Antibody Fv mutations against the copper chaperone CopA(Z)

The target was the soluble copper chaperone CopA(Z), an isoform of the Enterobacterales copper-exporting P-type ATPase: MSQTIDLTLDGLSCGHCVKRVKESLEQRPDVEQADVSITEAHVTGTASAEQLIETIKQAGYDASVSHPKG

The starting Fv, numbered sequentially along each chain, was: VH: QVQLKESGPGLVAPSQSLSITCTVSGFSLTSFLIHWVRQPPGKGLEWLGVIYLRAGPAYNSALMSRLSINRDNSKSQVFLKLNSLQTDDTAIYYCARNKNNNYPGLHYWGQGTLVTVSA VL: DIQMTQSPASLSASVGETVTITCRASENIDGDLAWYQHKQGKSPQLLVYNADNLAEGVPSRFSGSGSGTQFSLKINSLQPEDFGSYYCQHYYDEIMTFGGGTKLEIK

A model of the two together, with the target as the first chain:
Amino acid sequence: MSQTIDLTLDGLSCGHCVKRVKESLEQRPDVEQADVSITEAHVTGTASAEQLIETIKQAGYDASVSHPKG
Amino acid sequence: QVQLKESGPGLVAPSQSLSITCTVSGFSLTSFLIHWVRQPPGKGLEWLGVIYLRAGPAYNSALMSRLSINRDNSKSQVFLKLNSLQTDDTAIYYCARNKNNNYPGLHYWGQGTLVTVSA
Amino acid sequence: DIQMTQSPASLSASVGETVTITCRASENIDGDLAWYQHKQGKSPQLLVYNADNLAEGVPSRFSGSGSGTQFSLKINSLQPEDFGSYYCQHYYDEIMTFGGGTKLEIK
């Protein structure tokens, strides 16, 4: 049911940028937790990758699903 | 091992442009942001800008009308261009990278390259 | 843009002394601050990140503190290699301003 989705982020370089993405993701009712860095996010909850990526884009940044090992 | 190295023109005349190349090794430009910093003689460090993984760069607001940063990932190179040079653009120019994705602090630096703007 | 004001601009001290350099931000930057050492003829070296985290390879005699708008770098038991210039830098927003620098000279 709940899952962790790994995302690659782009367009972040600063502490406020990371906080903005984290807050935007955690405001979603279908997100339990978001661990955000300047190039990665690890998001736990029931939201789909598409929904998470759209949330990040609405915050002003870019995101894609991380490729495992590669 | 992580390395960055700047290569620049040395001496450039006013009103022209400078171009500096940052060549990296030991890591991929697809995974790390690259920052540019300069130091004019006898003055402090000045942040110039950053280039993101795929997004366009962000620039120092005072210089953004004259500054561009580009990259060629296949050559492991990042390029700094500064147009409409003035003598106060004389500085040592550095490229730099954070240690890892959890802190923006600049841990790895190139050796720097001196660019002198003089008639 | 957020302005970073360092003080003092210059400081003289002897080997073995303890010194403190300060940095003030014109507005809140949380803890998004780094300290660098820069010696003439060398590249800058990161000393502290996130206000109080010591960078890898930096001696434990260096420490950072502060949050919000007031920050300090403390150097205990100065060594000959510690003389040089020191800069703070914020990375709270995209425009990452450095402080004006502090030159630490041997007395």

Every structure and effect described here was computationally predicted, not measured.

1. VH Y52D/L53F with VL Y91S left the predicted hold on the target far looser than that of the starting baseline. In CDR-H2, VH Y52 had covered the target's G11–S13 loop and hydrogen-bonded to S13, while VH L53 lay against target D10 and T39. The variant could not be placed reliably. Trading a ring for a short acid near target D10 may have hurt, but no mutation was tested alone.

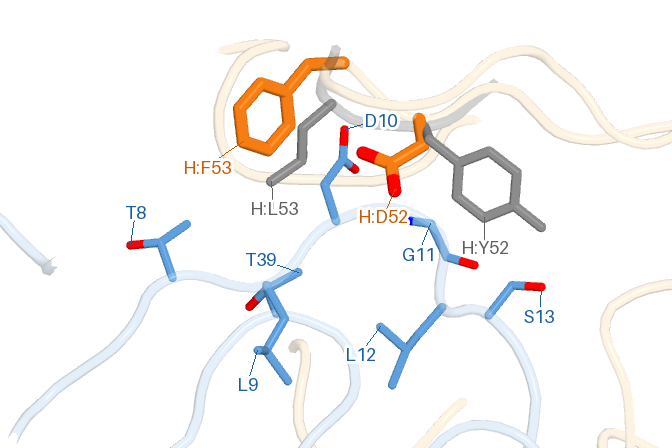
VH Y52D/L53F laid onto the baseline pose near target D10–S13 and T39, with old side chains gray, new ones orange and target residues blue. Here and below, any dashes link polar atoms that lie close in one sampled model; the discussion ignores those that don't recur across predictions.

2. VH R54Y/N98L/P104I with VL Y91A made for an essentially unchanged predicted binder, and the baseline stayed. VH 54 and VL 91 kept their hydrogen bonds to target D10 and G15, which used the backbone and so needed no particular side chain. VH 98 and 104 only grazed the target before and after. VL D32 lost its salt bridge to target K19, hinting that this pairing was dispensable.

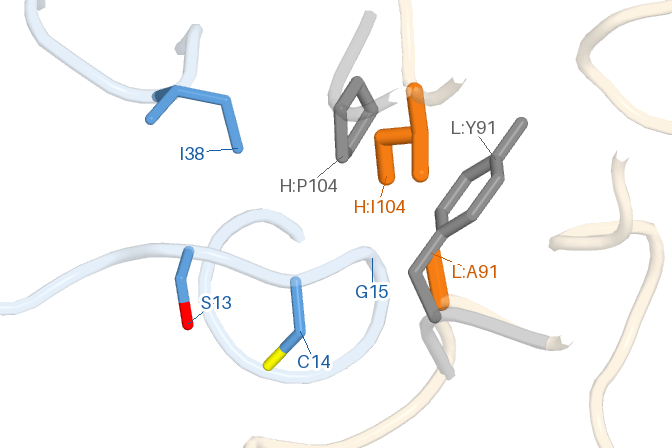
VH P104I and VL Y91A beside target S13–G15 and I38.

3. With VH R54F and VL D32F, predicted affinity fell far below the baseline. The mutations put phenylalanines where VH R54 had made a backbone hydrogen bond to target D10 and VL D32 had paired with target K19. No dependable binding geometry emerged, so the contacts could not show which was responsible.

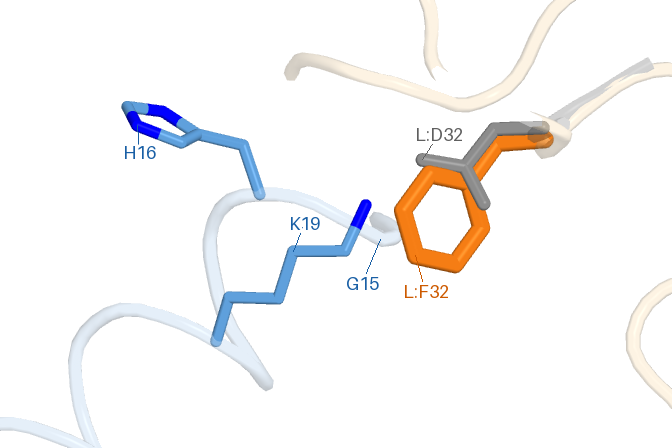
VL D32F laid onto the baseline pose near target G15, H16 and K19.

4. VH Y52Q with VL M96Y left the modelled grip much weaker. The glutamine reached only target G11, giving up the tyrosine's contacts with L12 and S13, and VH L53 stopped resting against target D10. VL Y96 hydrogen-bonded to the target's S13 backbone but lacked the methionine's contact with C14. A new bond from VL Y92 to target H16 apparently could not offset the thinner loop coverage.

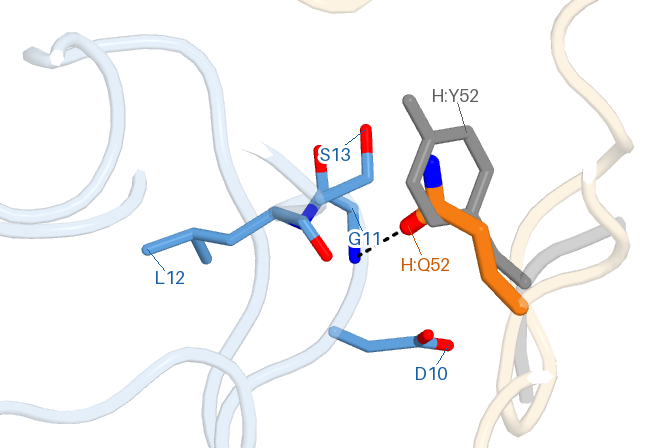
VH Y52Q beside target D10–S13.

5. VH Y52H/N101R with VL D30E/Y92N made for a far worse predicted binder, with no trustworthy pose. Besides shrinking the ring at VH 52, this disturbed VH N101, which had hydrogen-bonded to target I38 and T39, VL D30, the partner of target K19, and VL Y92, which lay against target H16. Blame could not be divided among them.

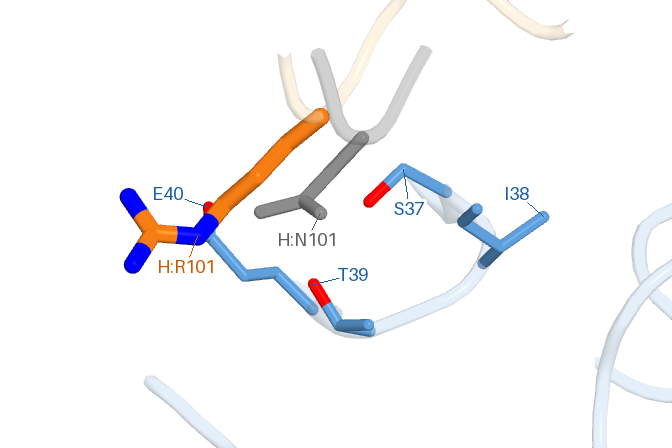
VH N101R laid onto the baseline pose near target S37–E40.

6. Next came VH H107Y with VL D32F/E94P, which raised predicted affinity and became the baseline. VL F32 in CDR-L1 exchanged the salt bridge for nonpolar contact with G15 and K19 on the target's helix. Glycine leaves a flat patch that can suit a ring. VL P94 in CDR-L3 settled against target C14, which the glutamate had only brushed, while VH 107 made no lasting contact. Evidently VL D32F alone did not explain variant 3.

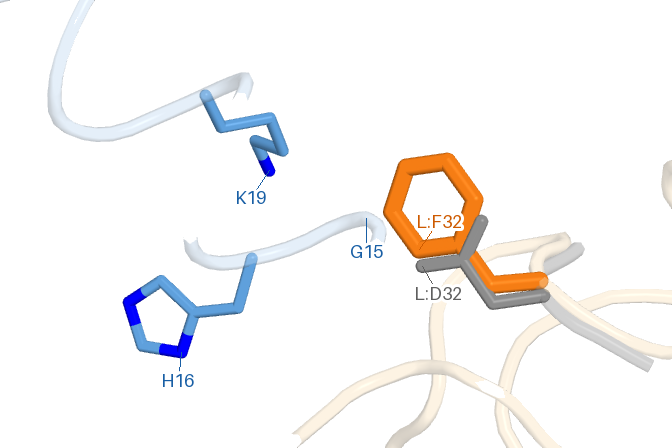
VL D32F beside target G15, H16 and K19.

7. VL F32D/P94E left the predicted hold looser than the baseline's. The salt bridge to target K19 returned and VH N101 gained contact with target T39, but the snug contacts at target G15 and C14 went. Because VH Y107 remained, this reversal showed that the VL F32/P94 pair contributed to the earlier gain, without separating the two.

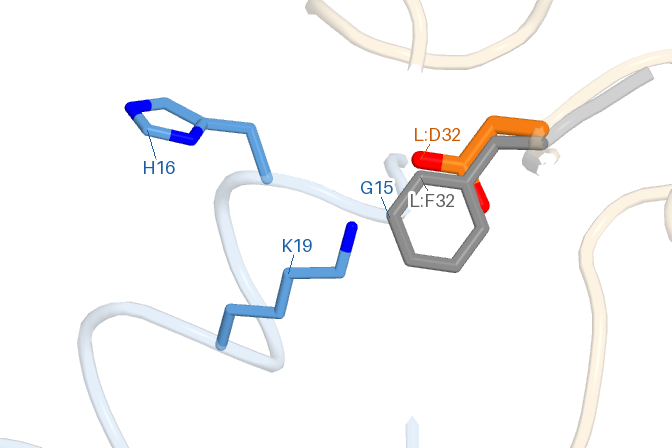
VL F32D beside target G15, H16 and K19.

8. VH S31A with VL D30Q/F32L/D93E made for a much poorer predicted binder. Neutral VL Q30 could not form the salt bridge to target K19, and VL L32 reached target G15 but not K19. VH 31 and VL 93 stayed marginal. Releasing the lysine from both its charged and nonpolar partners was a plausible cause.

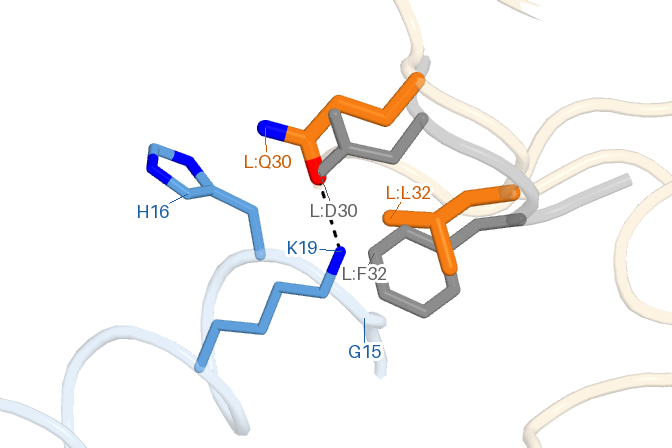
VL F32L/D30Q beside target G15, H16 and K19.

9. For VH L53E with VL Y92Q, predicted affinity dropped sharply, and the model gave no credible placement. The leucine had lain against target D10 and T39, so a glutamate there risked repelling the aspartate. The glutamine also removed the ring beside target H16, and either change could have mattered.

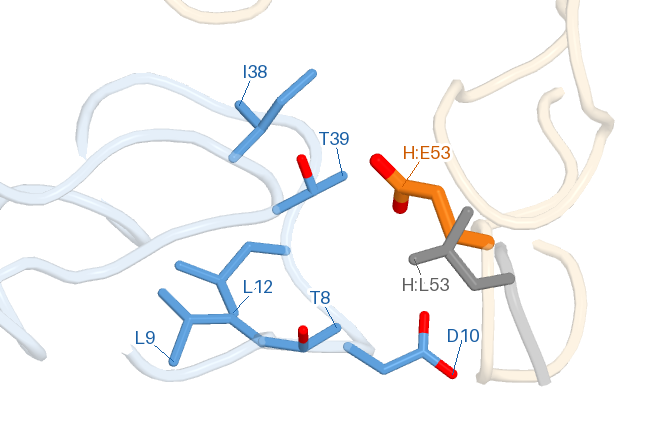
VH L53E laid onto the baseline pose near target D10, I38 and T39.

10. VH A55T with VL Y92L/P94T loosened the predicted hold. VH T55 added a hydrogen bond and close contact with target D10, VH R54 gained a salt bridge to target D62, and VL L92 preserved the contacts with target H16. However, VL T94 only skimmed target C14, and VH N101 lost a hydrogen bond it had made to target E40 in the baseline. Those losses may have outweighed the additions.

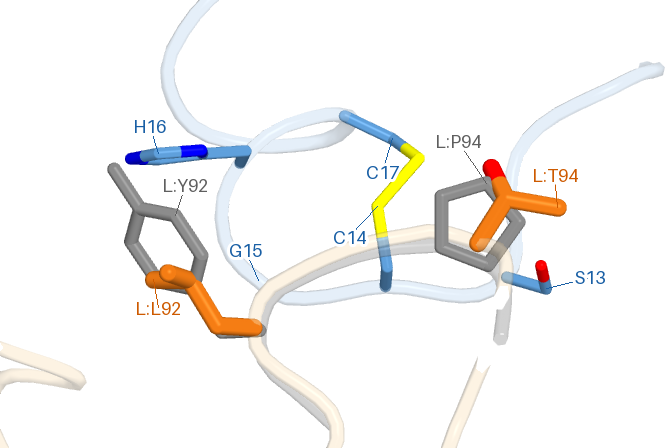
VL Y92L/P94T beside target S13–C17.

11. VL F32G/Y91L made for a worse predicted binder. VL L91 kept the backbone hydrogen bond to target G15, as alanine had in variant 2, but VL G32 had no side chain to cover target G15 and K19. The missing ring was the likelier cause, although the bond from VH N101 to target E40 also disappeared.

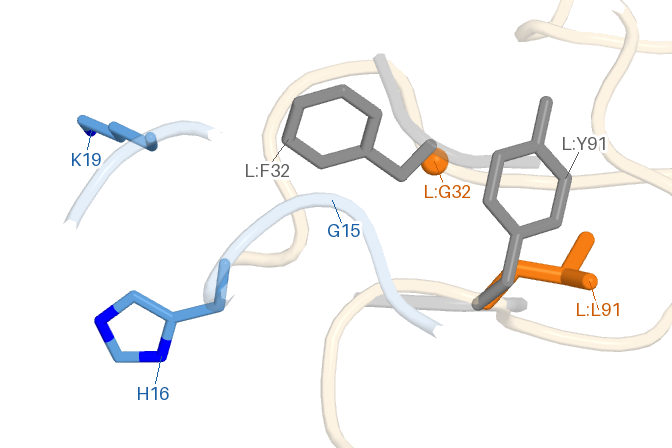
VL Y91L/F32G beside target G15, H16 and K19.

12. With VH N101S/N102Y in CDR-H3, predicted affinity rose, and both mutations entered the baseline. VH S101 replaced hydrogen bonds to target T39 and E40 with one to S37 and a backbone pairing with I38. VH Y102 lay against target D35 and S37 and hydrogen-bonded to D35, whereas the asparagine had scarcely reached S37. The longer side chain probably helped by extending the interface onto the target's strand.

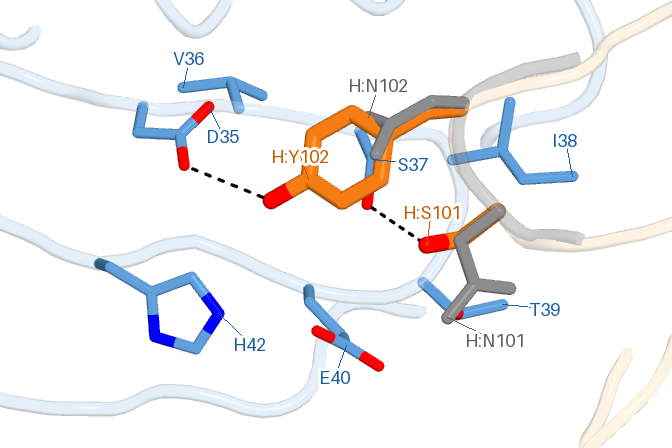
VH N101S/N102Y beside target D35–E40.

13. VH L33W/L53R with VL Y92S left the modelled hold far looser. VH W33 spread from target S13 to D10 and T39 and bonded to the L12 backbone. New hydrogen bonds also linked VL S92 and D93 to target H16, and VH S101 to target T39. Yet close packing was lost between VH 53 and target D10/T39, VL 92 and target H16, and VH Y52 and target L12. Polar additions seemed a poor substitute for that fit.

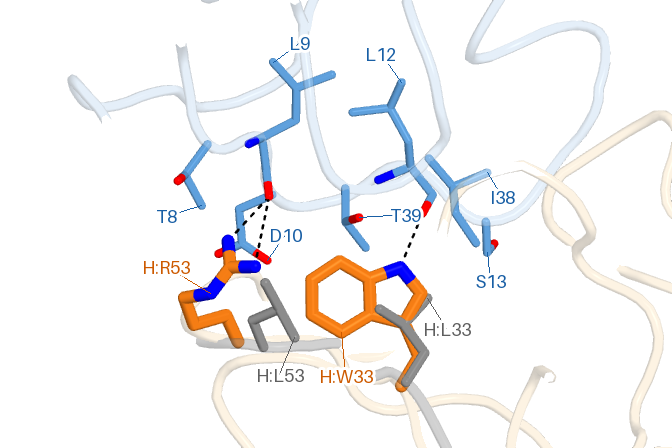
VH L33W/L53R beside target D10, L12, S13 and T39.

14. VH N98R/Y102N with VL F32E made for a far worse predicted binder whose position was uncertain. It removed the rings covering target D35/S37 and G15, and put a long charged residue at VH 98, near hydrophobic target I38. Any of these could have contributed.

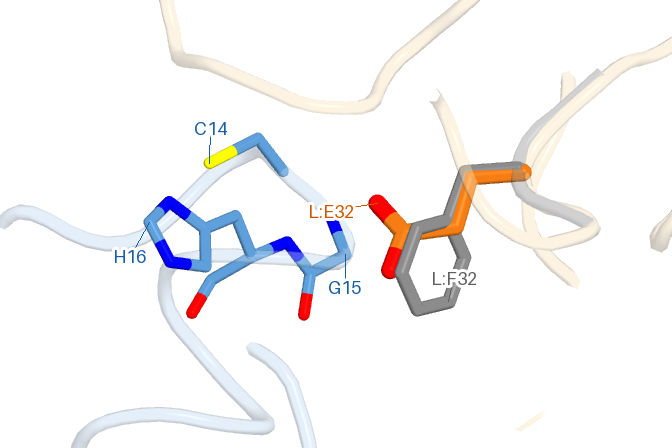
VL F32E laid onto the baseline pose near target C14–H16.

15. For VH Y52A with VL F32W/P94R, predicted affinity was lowered. VH A52 lost the tyrosine's coverage of target G11–S13 and its hydrogen bond, VH L53 eased away from target D10, and VL R94 only grazed target C14. VL W32 still covered target G15 and reached V18, while VL Y92 gained contact with target G15 and VH L33 with target I38. The losses along the loop probably dominated.

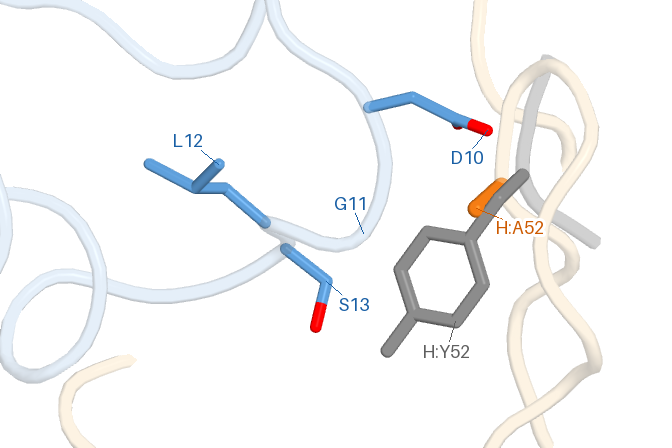
VH Y52A beside target D10–S13.

16. VH S31D/G56S/N98T tightened the predicted hold and became the baseline. As before, VH 31 only brushed target T39, VH 98 only brushed target I38, and VH 56 had no persistent contact. The contacts did not explain the gain, though an effect on loop shape was possible.

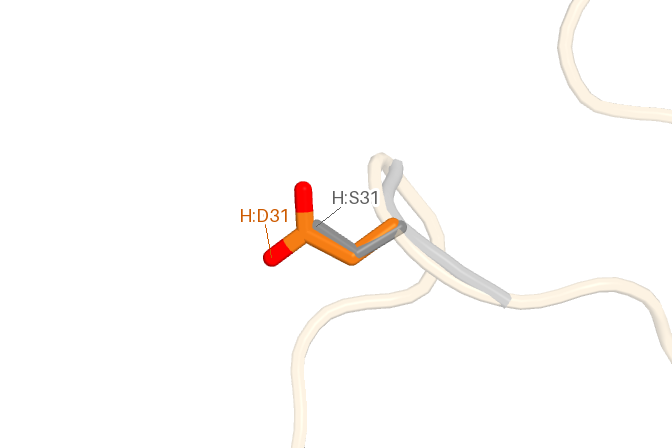
VH S31D, with no target residue close enough to draw.

17. VH S101Y/Y102T made for a much weaker predicted binder. VH Y101 retained the backbone pairing with target I38, bonded to S37 through its backbone and reached E40. VH T102 touched target S37 but lost D35 entirely. Elsewhere, VL M96 lost target C14 and VL P94 gained C17. Moving the tyrosine by one position apparently could not replace its hold on target D35.

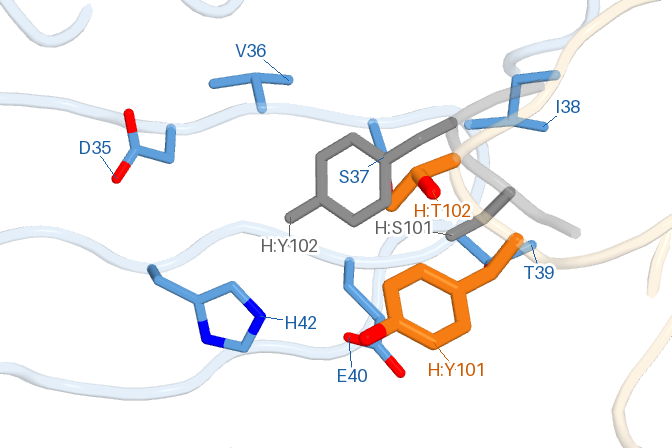
VH S101Y/Y102T beside target D35–E40.

18. With VH A58T/Y103I and VL G31D/M96F, predicted affinity rose above the baseline, and the mutations were kept. Only VL 96 touched the target consistently, with phenylalanine meeting the same S13 and C14 as methionine had. A rigid nonpolar ring may have fitted better, but the contacts did not explain the gain or single out a mutation.

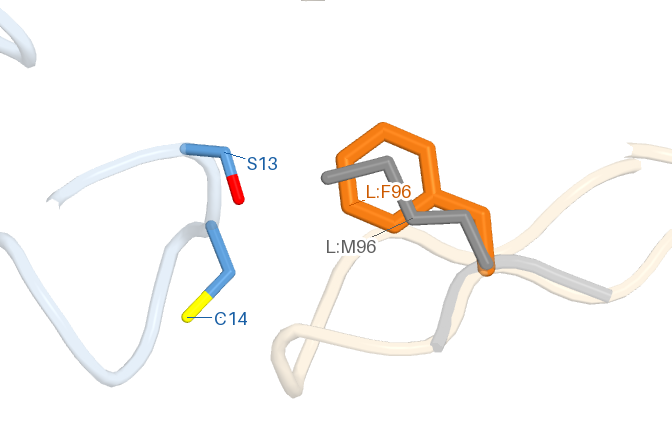
VL M96F beside target S13 and C14.

Variant 18 was the best overall, predicted to bind far better than the start and with a confidently modelled interface. It carried VH S31D/G56S/A58T/N98T/N101S/N102Y/Y103I/H107Y and VL G31D/D32F/E94P/M96F.

Its sequence was: VH: QVQLKESGPGLVAPSQSLSITCTVSGFSLTDFLIHWVRQPPGKGLEWLGVIYLRASPTYNSALMSRLSINRDNSKSQVFLKLNSLQTDDTAIYYCARTKNSYIPGLYYWGQGTLVTVSA VL: DIQMTQSPASLSASVGETVTITCRASENIDDFLAWYQHKQGKSPQLLVYNADNLAEGVPSRFSGSGSGTQFSLKINSLQPEDFGSYYCQHYYDPIFTFGGGTKLEIK

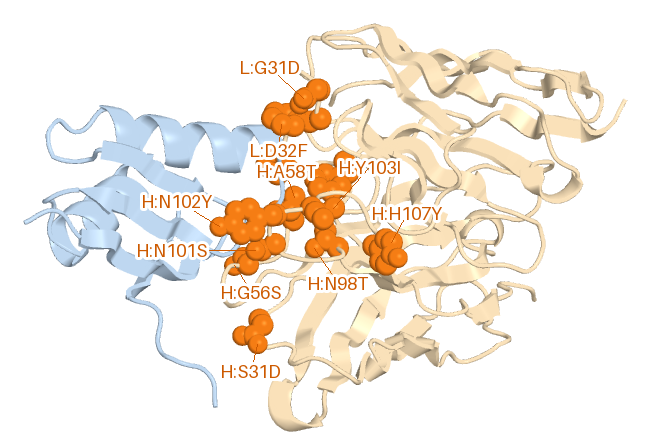
The final complex, with the target pale blue, the binder pale orange and side chains that differ from the start as orange spheres.

The predictions favored close, largely nonpolar coverage of the target's G11–C14 loop by VH L33 and Y52 and VL P94 and F96, with VH Y52 also hydrogen-bonding to S13. Target D10 was held by the backbone of VH 53–55, with leucine at VH 53 against it. At the target's helix, they favored rings at VL 32 over G15 and VL 92 beside H16, an acid at VL 30 for K19, and backbone hydrogen bonds from VL 91 and 92. Along target D35–I38, they favored a small polar residue at VH 101 followed by a tyrosine reaching D35.

They argued against replacing VH Y52 or Y102, charging VH 53, neutralizing VL D30, stripping the ring from VL 32, and trading close packing for extra polar bonds. Because mutations always came in groups, these preferences were firmer for combinations than for any single residue.